# Fitting a helical minibinder to a yippee-like protein

How do you hold on to a patch of protein that mixes greasy side chains, exposed backbone and charges of both signs? That was the problem posed by this site on Protein yippee-like, from Fabaceae. Covering hydrocarbon is generally favourable, but covering a polar group takes away its water, and a binder has to offer something in return.

Here is the target: MAELMASRAYCCFKCQNLVAFHDDIVSKDFQASNGRAFLFSHAMNIILGPKEDRQLITGLHTVADVYCSDCGEELGWKYIKAYEETQKYKEGKCVLEKFKIIKGNG

And here is the starting design, a minibinder of 79 residues: MSALRRELIAKVAALLARGEDLDKFDEKQVLEYMSQIRGVIRELKESGLDSRRFQKILRLHLRNARKQLRKVRKRAAAQ

Structure prediction before any mutation:
């Protein structure tokens, strides 16, 4: 069990709080305003901002911004709802900006 | 992290978890939720802790609660 937890973890860049595992990456091809981002099927130790409707280039989505639970740093966003059928695979998943996370055991 | 800091962050997390159902709140529930948010903001300010990011997060939720309050009042007026 400890050896599985030693597989690559991602942490908040500011306070090193554990927020995701490499094995939960769904896609590395996401973009945020400040650079590349990863789509994770699961993130932990986070606090969500309020749900907001946003018109993204891929269509209308309901999202909530994602914050580190320990320090409050903004890390990305969570897809709550995707209104385009081709985008529904994103629902329930979190985008974390690569710039905002660091590997814990890389 | 101090015991006080852990306690206040836990209050923020618990309050925001309650607010996940904001879209289902009636007027009384929204007003109570807004009052609780304002109370926790006040506790954070008075604590002396470096908590500005958590205060910002709470203010975002307060803004969203105001939007829900307007929706609930509009539905009541349309009855």

Every structure and binding effect I describe was predicted by a model, and none was measured at the bench.

At the start, the binder's third helix made most of the contacts. Its Phe54 lay against the target's Ile47 and the loop from Ser69 to Gly72, and its Ile57 met the target's Tyr67. Binder residues Leu60, His61 and Asn64 gathered around the target's Pro50. The binder's Arg53 paired with the target's Glu73, while Arg5, from the first helix, reached the backbone of the target's Asp70.

Each step mutated the best binder so far, which I call the template, and was ranked against it.

## Step 1: Phe54Ile

Phe54Ile was predicted to destabilize the complex. The phenylalanine ring had covered the target's Ile47, Ser69, Asp70, Cys71 and Gly72, whereas the isoleucine variant could not be placed reliably. Both residues are hydrophobic, so I infer that size and shape mattered: a broad, flat ring can lie along a loop in a way that a short, branched chain cannot. The template stayed as it was.

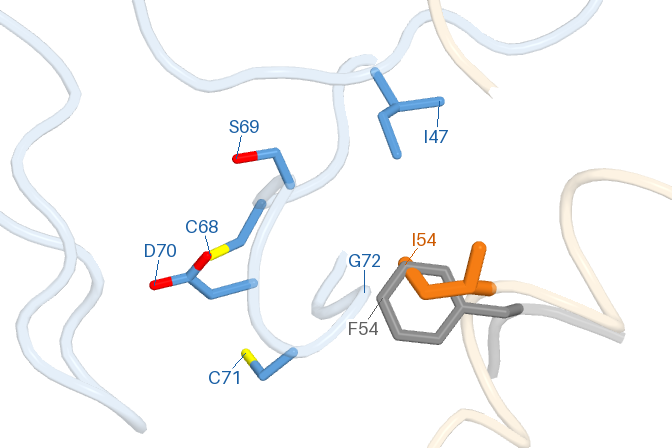
Phe54Ile beside target Ile47 and Cys68 through Gly72, with the old side chain in gray, the new one in orange and the target's residues in blue. Throughout, dashed lines are the polar contacts of just the one model drawn; the description keeps to bonds found in a majority of the models.

## Step 2: Arg5Tyr/Arg53Glu

With Arg5Tyr/Arg53Glu, binding was expected to be far looser than the template's, and the pair was dropped. Arg5 had hydrogen bonded to the backbone of the target's Asp70. Arg53 had rested on the target's Gly72 and formed a salt bridge with Glu73, despite the positive Lys14 nearby. No dependable structure emerged for the variant. A glutamate facing Glu73 might have been repelled, but this step could not separate the two mutations.

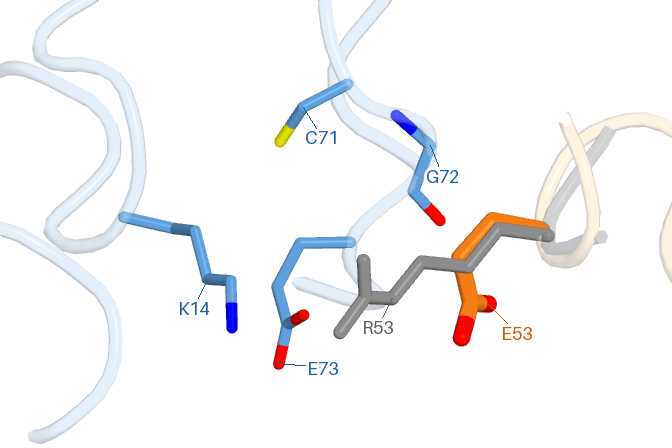
Arg53Glu, overlaid on the template's pose, near target Lys14, Gly72 and Glu73.

## Step 3: His61Leu

In computed binding, the His61Leu variant fell far short of the template. Histidine had hydrogen bonded to the backbone of the target's Leu48 while leaning on Gly49 and Pro50. With leucine, the binder's position became uncertain. A leucine side chain cannot form hydrogen bonds, so it probably left that piece of target backbone without a partner. His61 was retained.

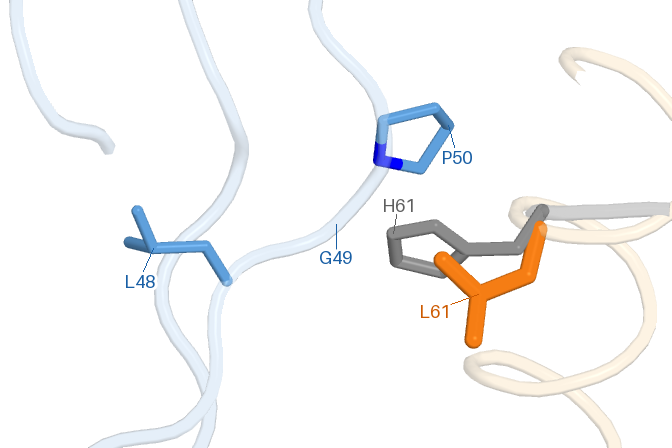
His61Leu, superimposed on the template's pose, with target Leu48, Gly49 and Pro50.

## Step 4: Arg53Tyr/Leu60Ile

The modelled grip of Arg53Tyr/Leu60Ile was much looser than before, so neither mutation was kept. Tyrosine removed the charge that had paired with the target's Glu73, and isoleucine reshaped the side chain that had touched its Pro50. Isoleucine also branches close to the backbone, which suits a helix less well than leucine does. Without a trustworthy structure, I cannot say which change cost more.

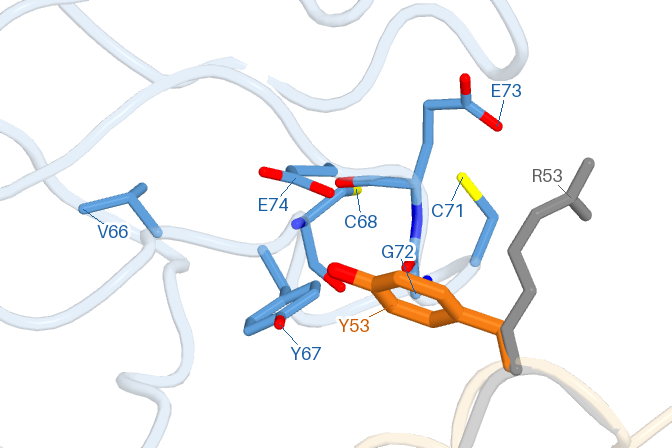
Arg53Tyr, laid onto the template's pose, among target Tyr67, Cys71, Gly72 and Glu73.

## Step 5: Ile57Leu

Ile57Leu was computed to destabilize the complex severely. Ile57 had packed against the target's Tyr67, and the leucine variant found no convincing way to sit on the target. Notice that these residues are isomers, differing only in where the chain branches. That suggests a contact sensitive to exact shape. The template kept its isoleucine.

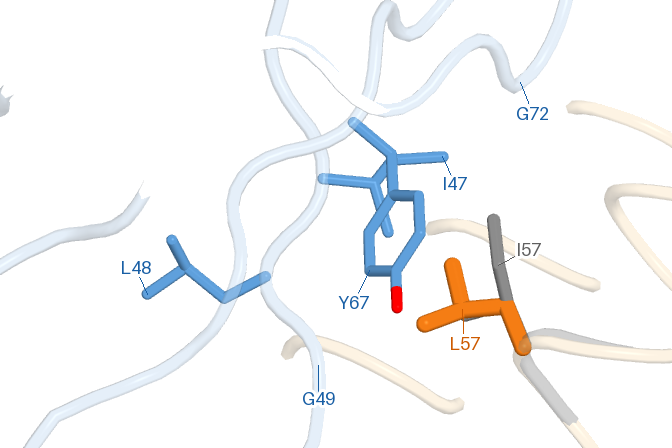
Ile57Leu, overlaid on the template's pose, near target Ile47, Leu48 and Tyr67.

## Step 6: Glu20Gln/Glu46Ala

The Glu20Gln/Glu46Ala binder was predicted to be tighter than the template. Glu20, on the first helix, had only grazed the target's Lys51. Gln20 packed against the target's Leu48 and made a hydrogen bond from its own backbone to Lys51, while the binder's Ala13 gained contact with the target's Ile47. Position 46, on the second helix, had no lasting contact with the target either before or after.

Closer seating of the first helix is a plausible explanation, although both mutations removed negative charge and neither can take the credit alone. Both entered the template.

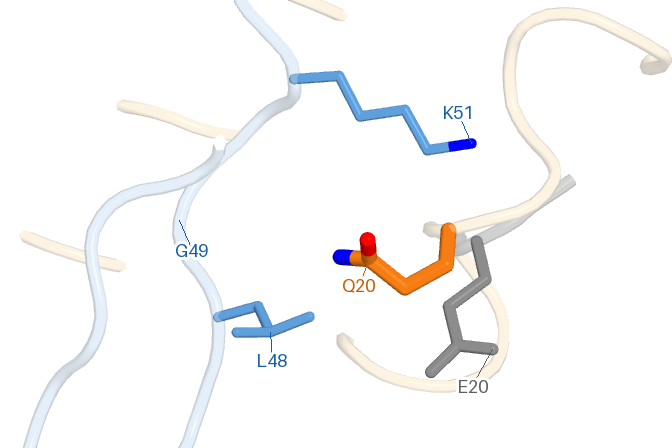
Glu20Gln with target Leu48, Gly49 and Lys51.

## Step 7: Leu16Phe

The Leu16Phe variant's predicted binding trailed the template's by a wide margin. Like leucine, the phenylalanine reached from the first helix to the target's Ile47. However, the binder's Ala13 lost its contact with that same residue, even as Arg53 added packing against the target's Glu73. The larger ring may have propped the first helix away from the surface. It was not carried forward.

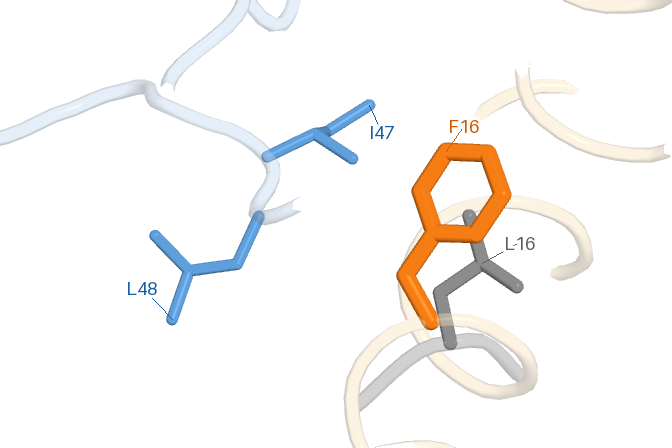
Leu16Phe next to target Ile47 and Leu48.

## Step 8: His61Met

His61Met left the computed grip far looser than before. The variant had no reliable placement to compare with histidine's contacts on the target's Leu48, Gly49 and Pro50. Methionine is flexible and adapts to many surfaces, but like leucine it is a poor substitute for a ring that can hydrogen bond. Both results pointed to the bond with the Leu48 backbone, and histidine stayed.

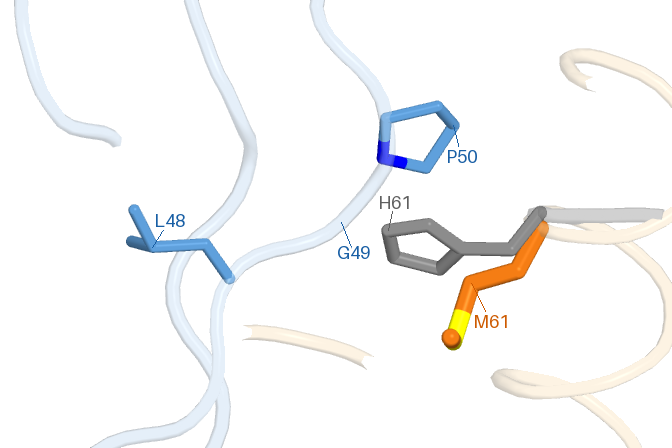
His61Met, superimposed on the template's pose, beside target Leu48 through Pro50.

## Step 9: Phe54Glu

Phe54Glu greatly destabilized the modelled complex and was discarded. It replaced the ring covering the target's Ile47 and the adjacent loop with a carboxylate, and no credible bound arrangement resulted. In the old position, that charge would presumably have had to shed water close to the target's acidic Asp70. This could explain why glutamate fared even worse than isoleucine had.

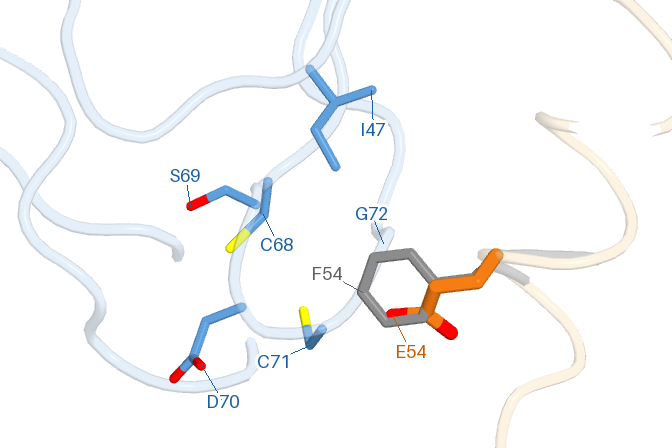
Phe54Glu, laid onto the template's pose, against target Ile47 and Cys68 through Gly72.

## Step 10: Ile57Glu

With Ile57Glu, the binder was expected to hold much more loosely than the template. A charged group took the place of the hydrocarbon that had met the target's Tyr67, and the new contacts could not be established. Taken with the leucine result, this suggested a need for a side chain both nonpolar and closely fitted. The template was unchanged.

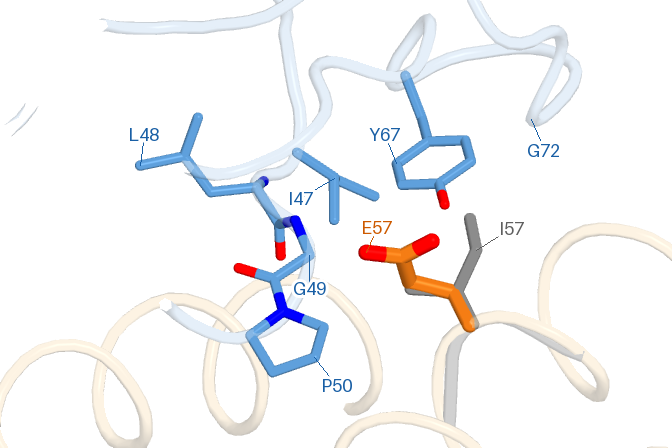
Ile57Glu, overlaid on the template's pose, with target Ile47 through Pro50 and Tyr67.

## Step 11: Arg53Asn

Arg53Asn underperformed the template in predicted binding. Asparagine still touched the target's Gly72 and found a hydrogen bond to the backbone of Cys71, and it carried no positive charge to oppose Lys14. But the salt bridge to Glu73 disappeared, as did the contact between binder Ala13 and target Ile47. Apparently the gains did not cover the losses, and arginine remained.

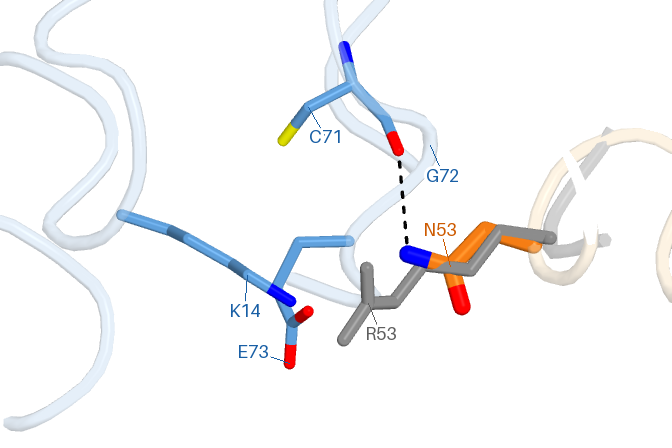
Arg53Asn among target Lys14, Cys71, Gly72 and Glu73.

## Step 12: Arg53Val

The Arg53Val variant's modelled grip was far weaker than before. Valine preserved the contact with the target's Gly72, but offered neither arginine's salt bridge nor asparagine's hydrogen bond. Its branching next to the backbone may also have sat awkwardly in the third helix, so lost charge need not have been the whole story. The mutation was set aside.

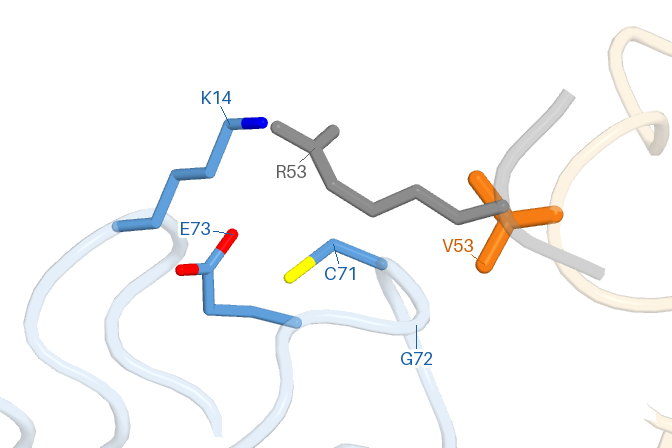
Arg53Val near target Lys14 and Cys71 through Glu73.

## Step 13: Asn64Ala

Asn64Ala was predicted to stabilize the complex substantially. Both side chains packed against the target's Pro50, so the contacts alone did not explain so large a gain. My reading is that a methyl group suited the nonpolar proline ring better than an amide did, and that alanine's strong preference for helices steadied this part of the binder. Ala64 joined the template.

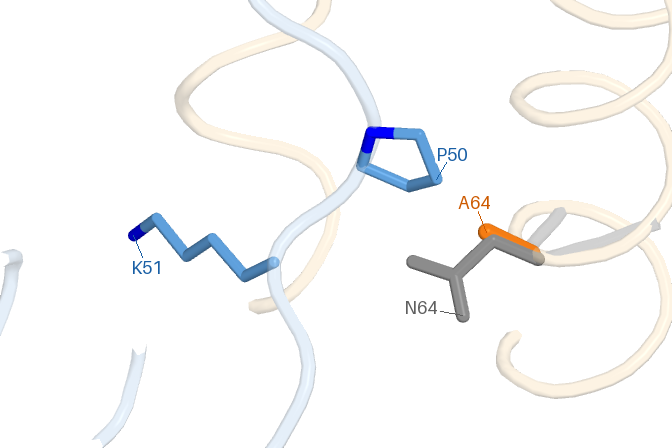
Asn64Ala beside target Pro50 and Lys51.

## Step 14: Leu16Ala

Leu16Ala gave a binder computed to be tighter than the template. By this point Leu16 only brushed the target's Ile47 and Leu48, and alanine did the same, so no new contact accounted for the difference. Recall, though, what phenylalanine had done here. Less bulk may have let the first helix settle more comfortably against the target's strand. Ala16 was carried forward.

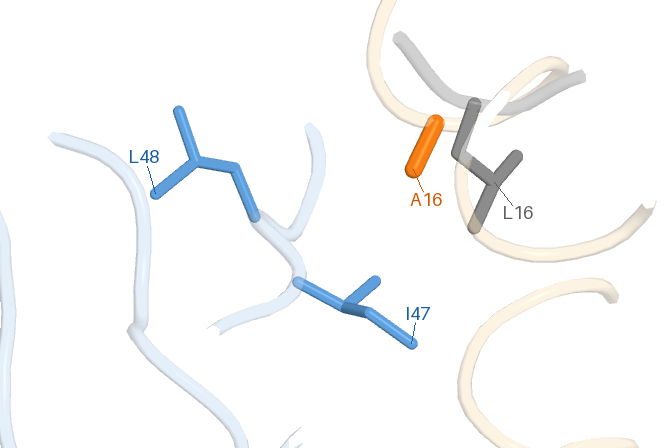
Leu16Ala with target Ile47 and Leu48.

## Step 15: Ala16Ser/Leu60Phe

The predicted binding of Ala16Ser/Leu60Phe roughly paralleled the template's. Serine added a hydrogen bond to the backbone of the target's Leu48. Phe60 kept leucine's contact with the target's Pro50 and extended to Tyr67, and the binder's Val12 now met the target's Ile47. These additions may have only repaid the cost of displacing water, or the two mutations may have offset each other. Neither was adopted.

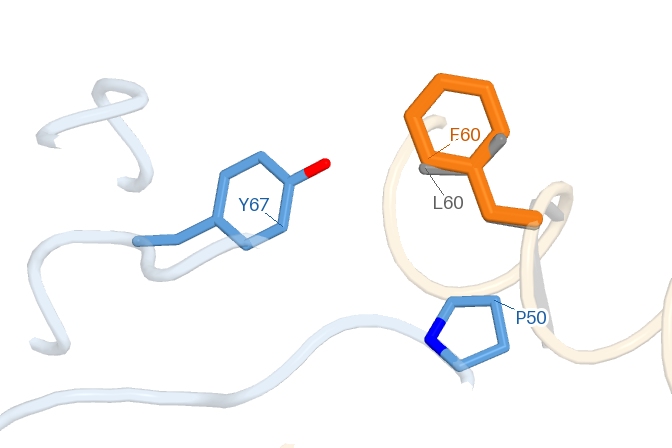
Leu60Phe against target Pro50 and Tyr67.

## Step 16: Arg5Ala

With Arg5Ala, the computed grip was about as tight as before. The hydrogen bond to the backbone of the target's Asp70 was lost, and alanine made no persistent contact, although the binder's Met1 now packed against Asp70. Either the bond had been worth little or the methionine compensated. The template kept Arg5.

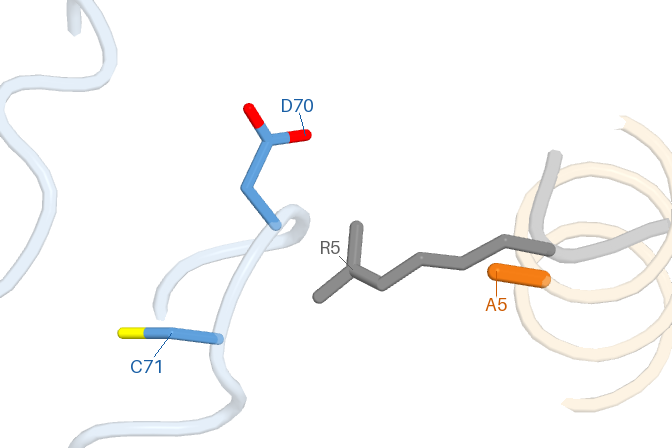
Arg5Ala near target Asp70 and Cys71.

## Step 17: Ile57Val/Ala64Ile

Ile57Val/Ala64Ile was expected to destabilize the complex. In this template Ile57 touched both Ile47 and Tyr67 of the target, while the shorter valine reached only Tyr67. Ile64 stayed on the target's Pro50, as alanine had. Lost packing at 57, or a bulkier residue less suited to a helix at 64, could each have contributed. The pair was dropped.

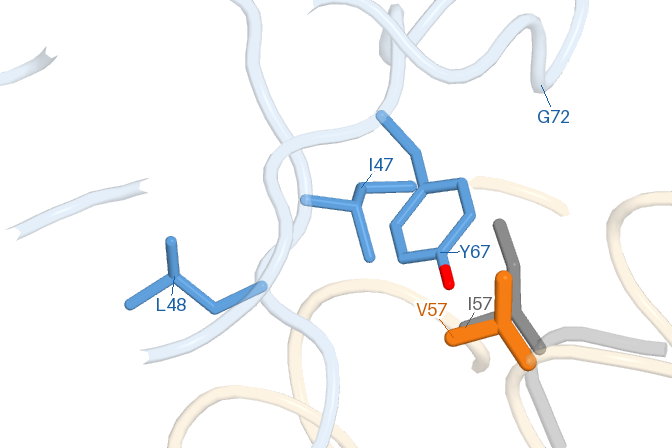
Ile57Val with target Ile47, Leu48, Tyr67 and Gly72.

## Step 18: Arg53Ala/Leu60Phe

The Arg53Ala/Leu60Phe binder was predicted to be about on par with the template, which stayed in place. Alanine still touched the target's Gly72, giving up both the attraction to Glu73 and the like charge near Lys14. Phe60 again spanned the target's Pro50 and Tyr67. Its extra packing may have balanced the missing salt bridge, or alanine may simply have suited the helix better than asparagine and valine had.

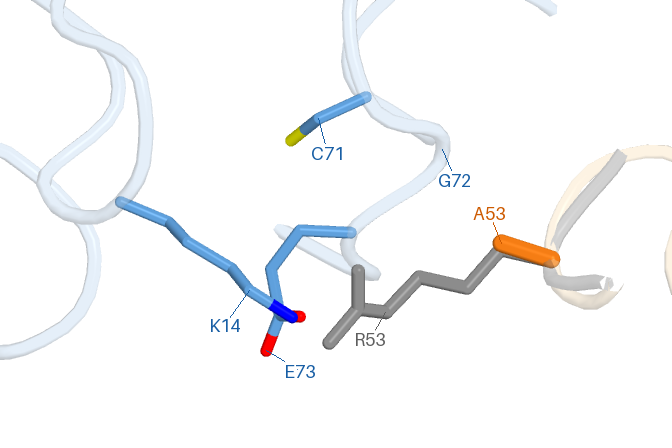
Arg53Ala beside target Lys14, Gly72 and Glu73.

## Leu16Ala/Glu20Gln/Glu46Ala/Asn64Ala and what the target wants

The best design of the series was the template from step 14. Its predicted binding ranked far above the starting design's, and its interface was modelled with confidence.

Here is its sequence: MSALRRELIAKVAALAARGQDLDKFDEKQVLEYMSQIRGVIRELKASGLDSRRFQKILRLHLRAARKQLRKVRKRAAAQ

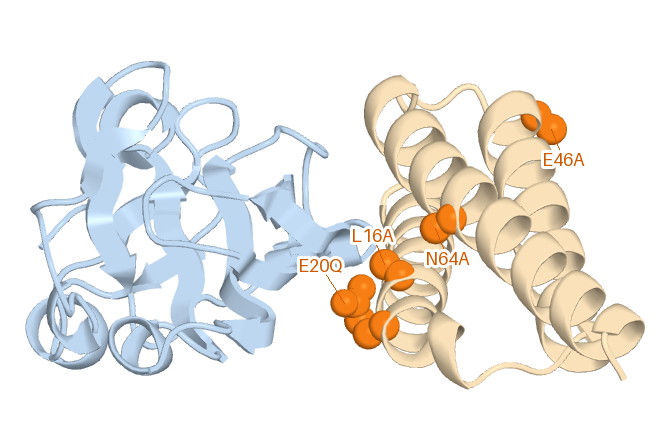
The whole final complex, with the target in pale blue, the binder in pale orange and the side chains of Leu16Ala/Glu20Gln/Glu46Ala/Asn64Ala as orange spheres.

So what should you take away? The predictions favoured an interface carried by the binder's third helix: an aromatic Phe54 over the target's Ile47 and the Ser69 to Gly72 loop, Ile57 fitted against the target's Ile47 and Tyr67, and His61 hydrogen bonded to the backbone of its Leu48. Around the target's Pro50, they favoured a small alanine at binder position 64 and leucine at 60, with phenylalanine tolerated there in paired mutations.

On the first helix, they preferred a small residue at 16, and favoured Gln20 in combination with Ala46 on the second helix. Arg5 was dispensable. Arg53 remained a sound choice facing the target's Glu73, although alanine matched it when accompanied by Phe60.

What the predictions advised against was bulk at 16, valine or asparagine at 53, negative charge at 54 or 57, and a nonpolar replacement for His61. Even conservative hydrophobic swaps at 54 and 57 weakened modelled binding, so at the centre of this site the predictions favoured side chains that matched the target in shape as well as in chemistry.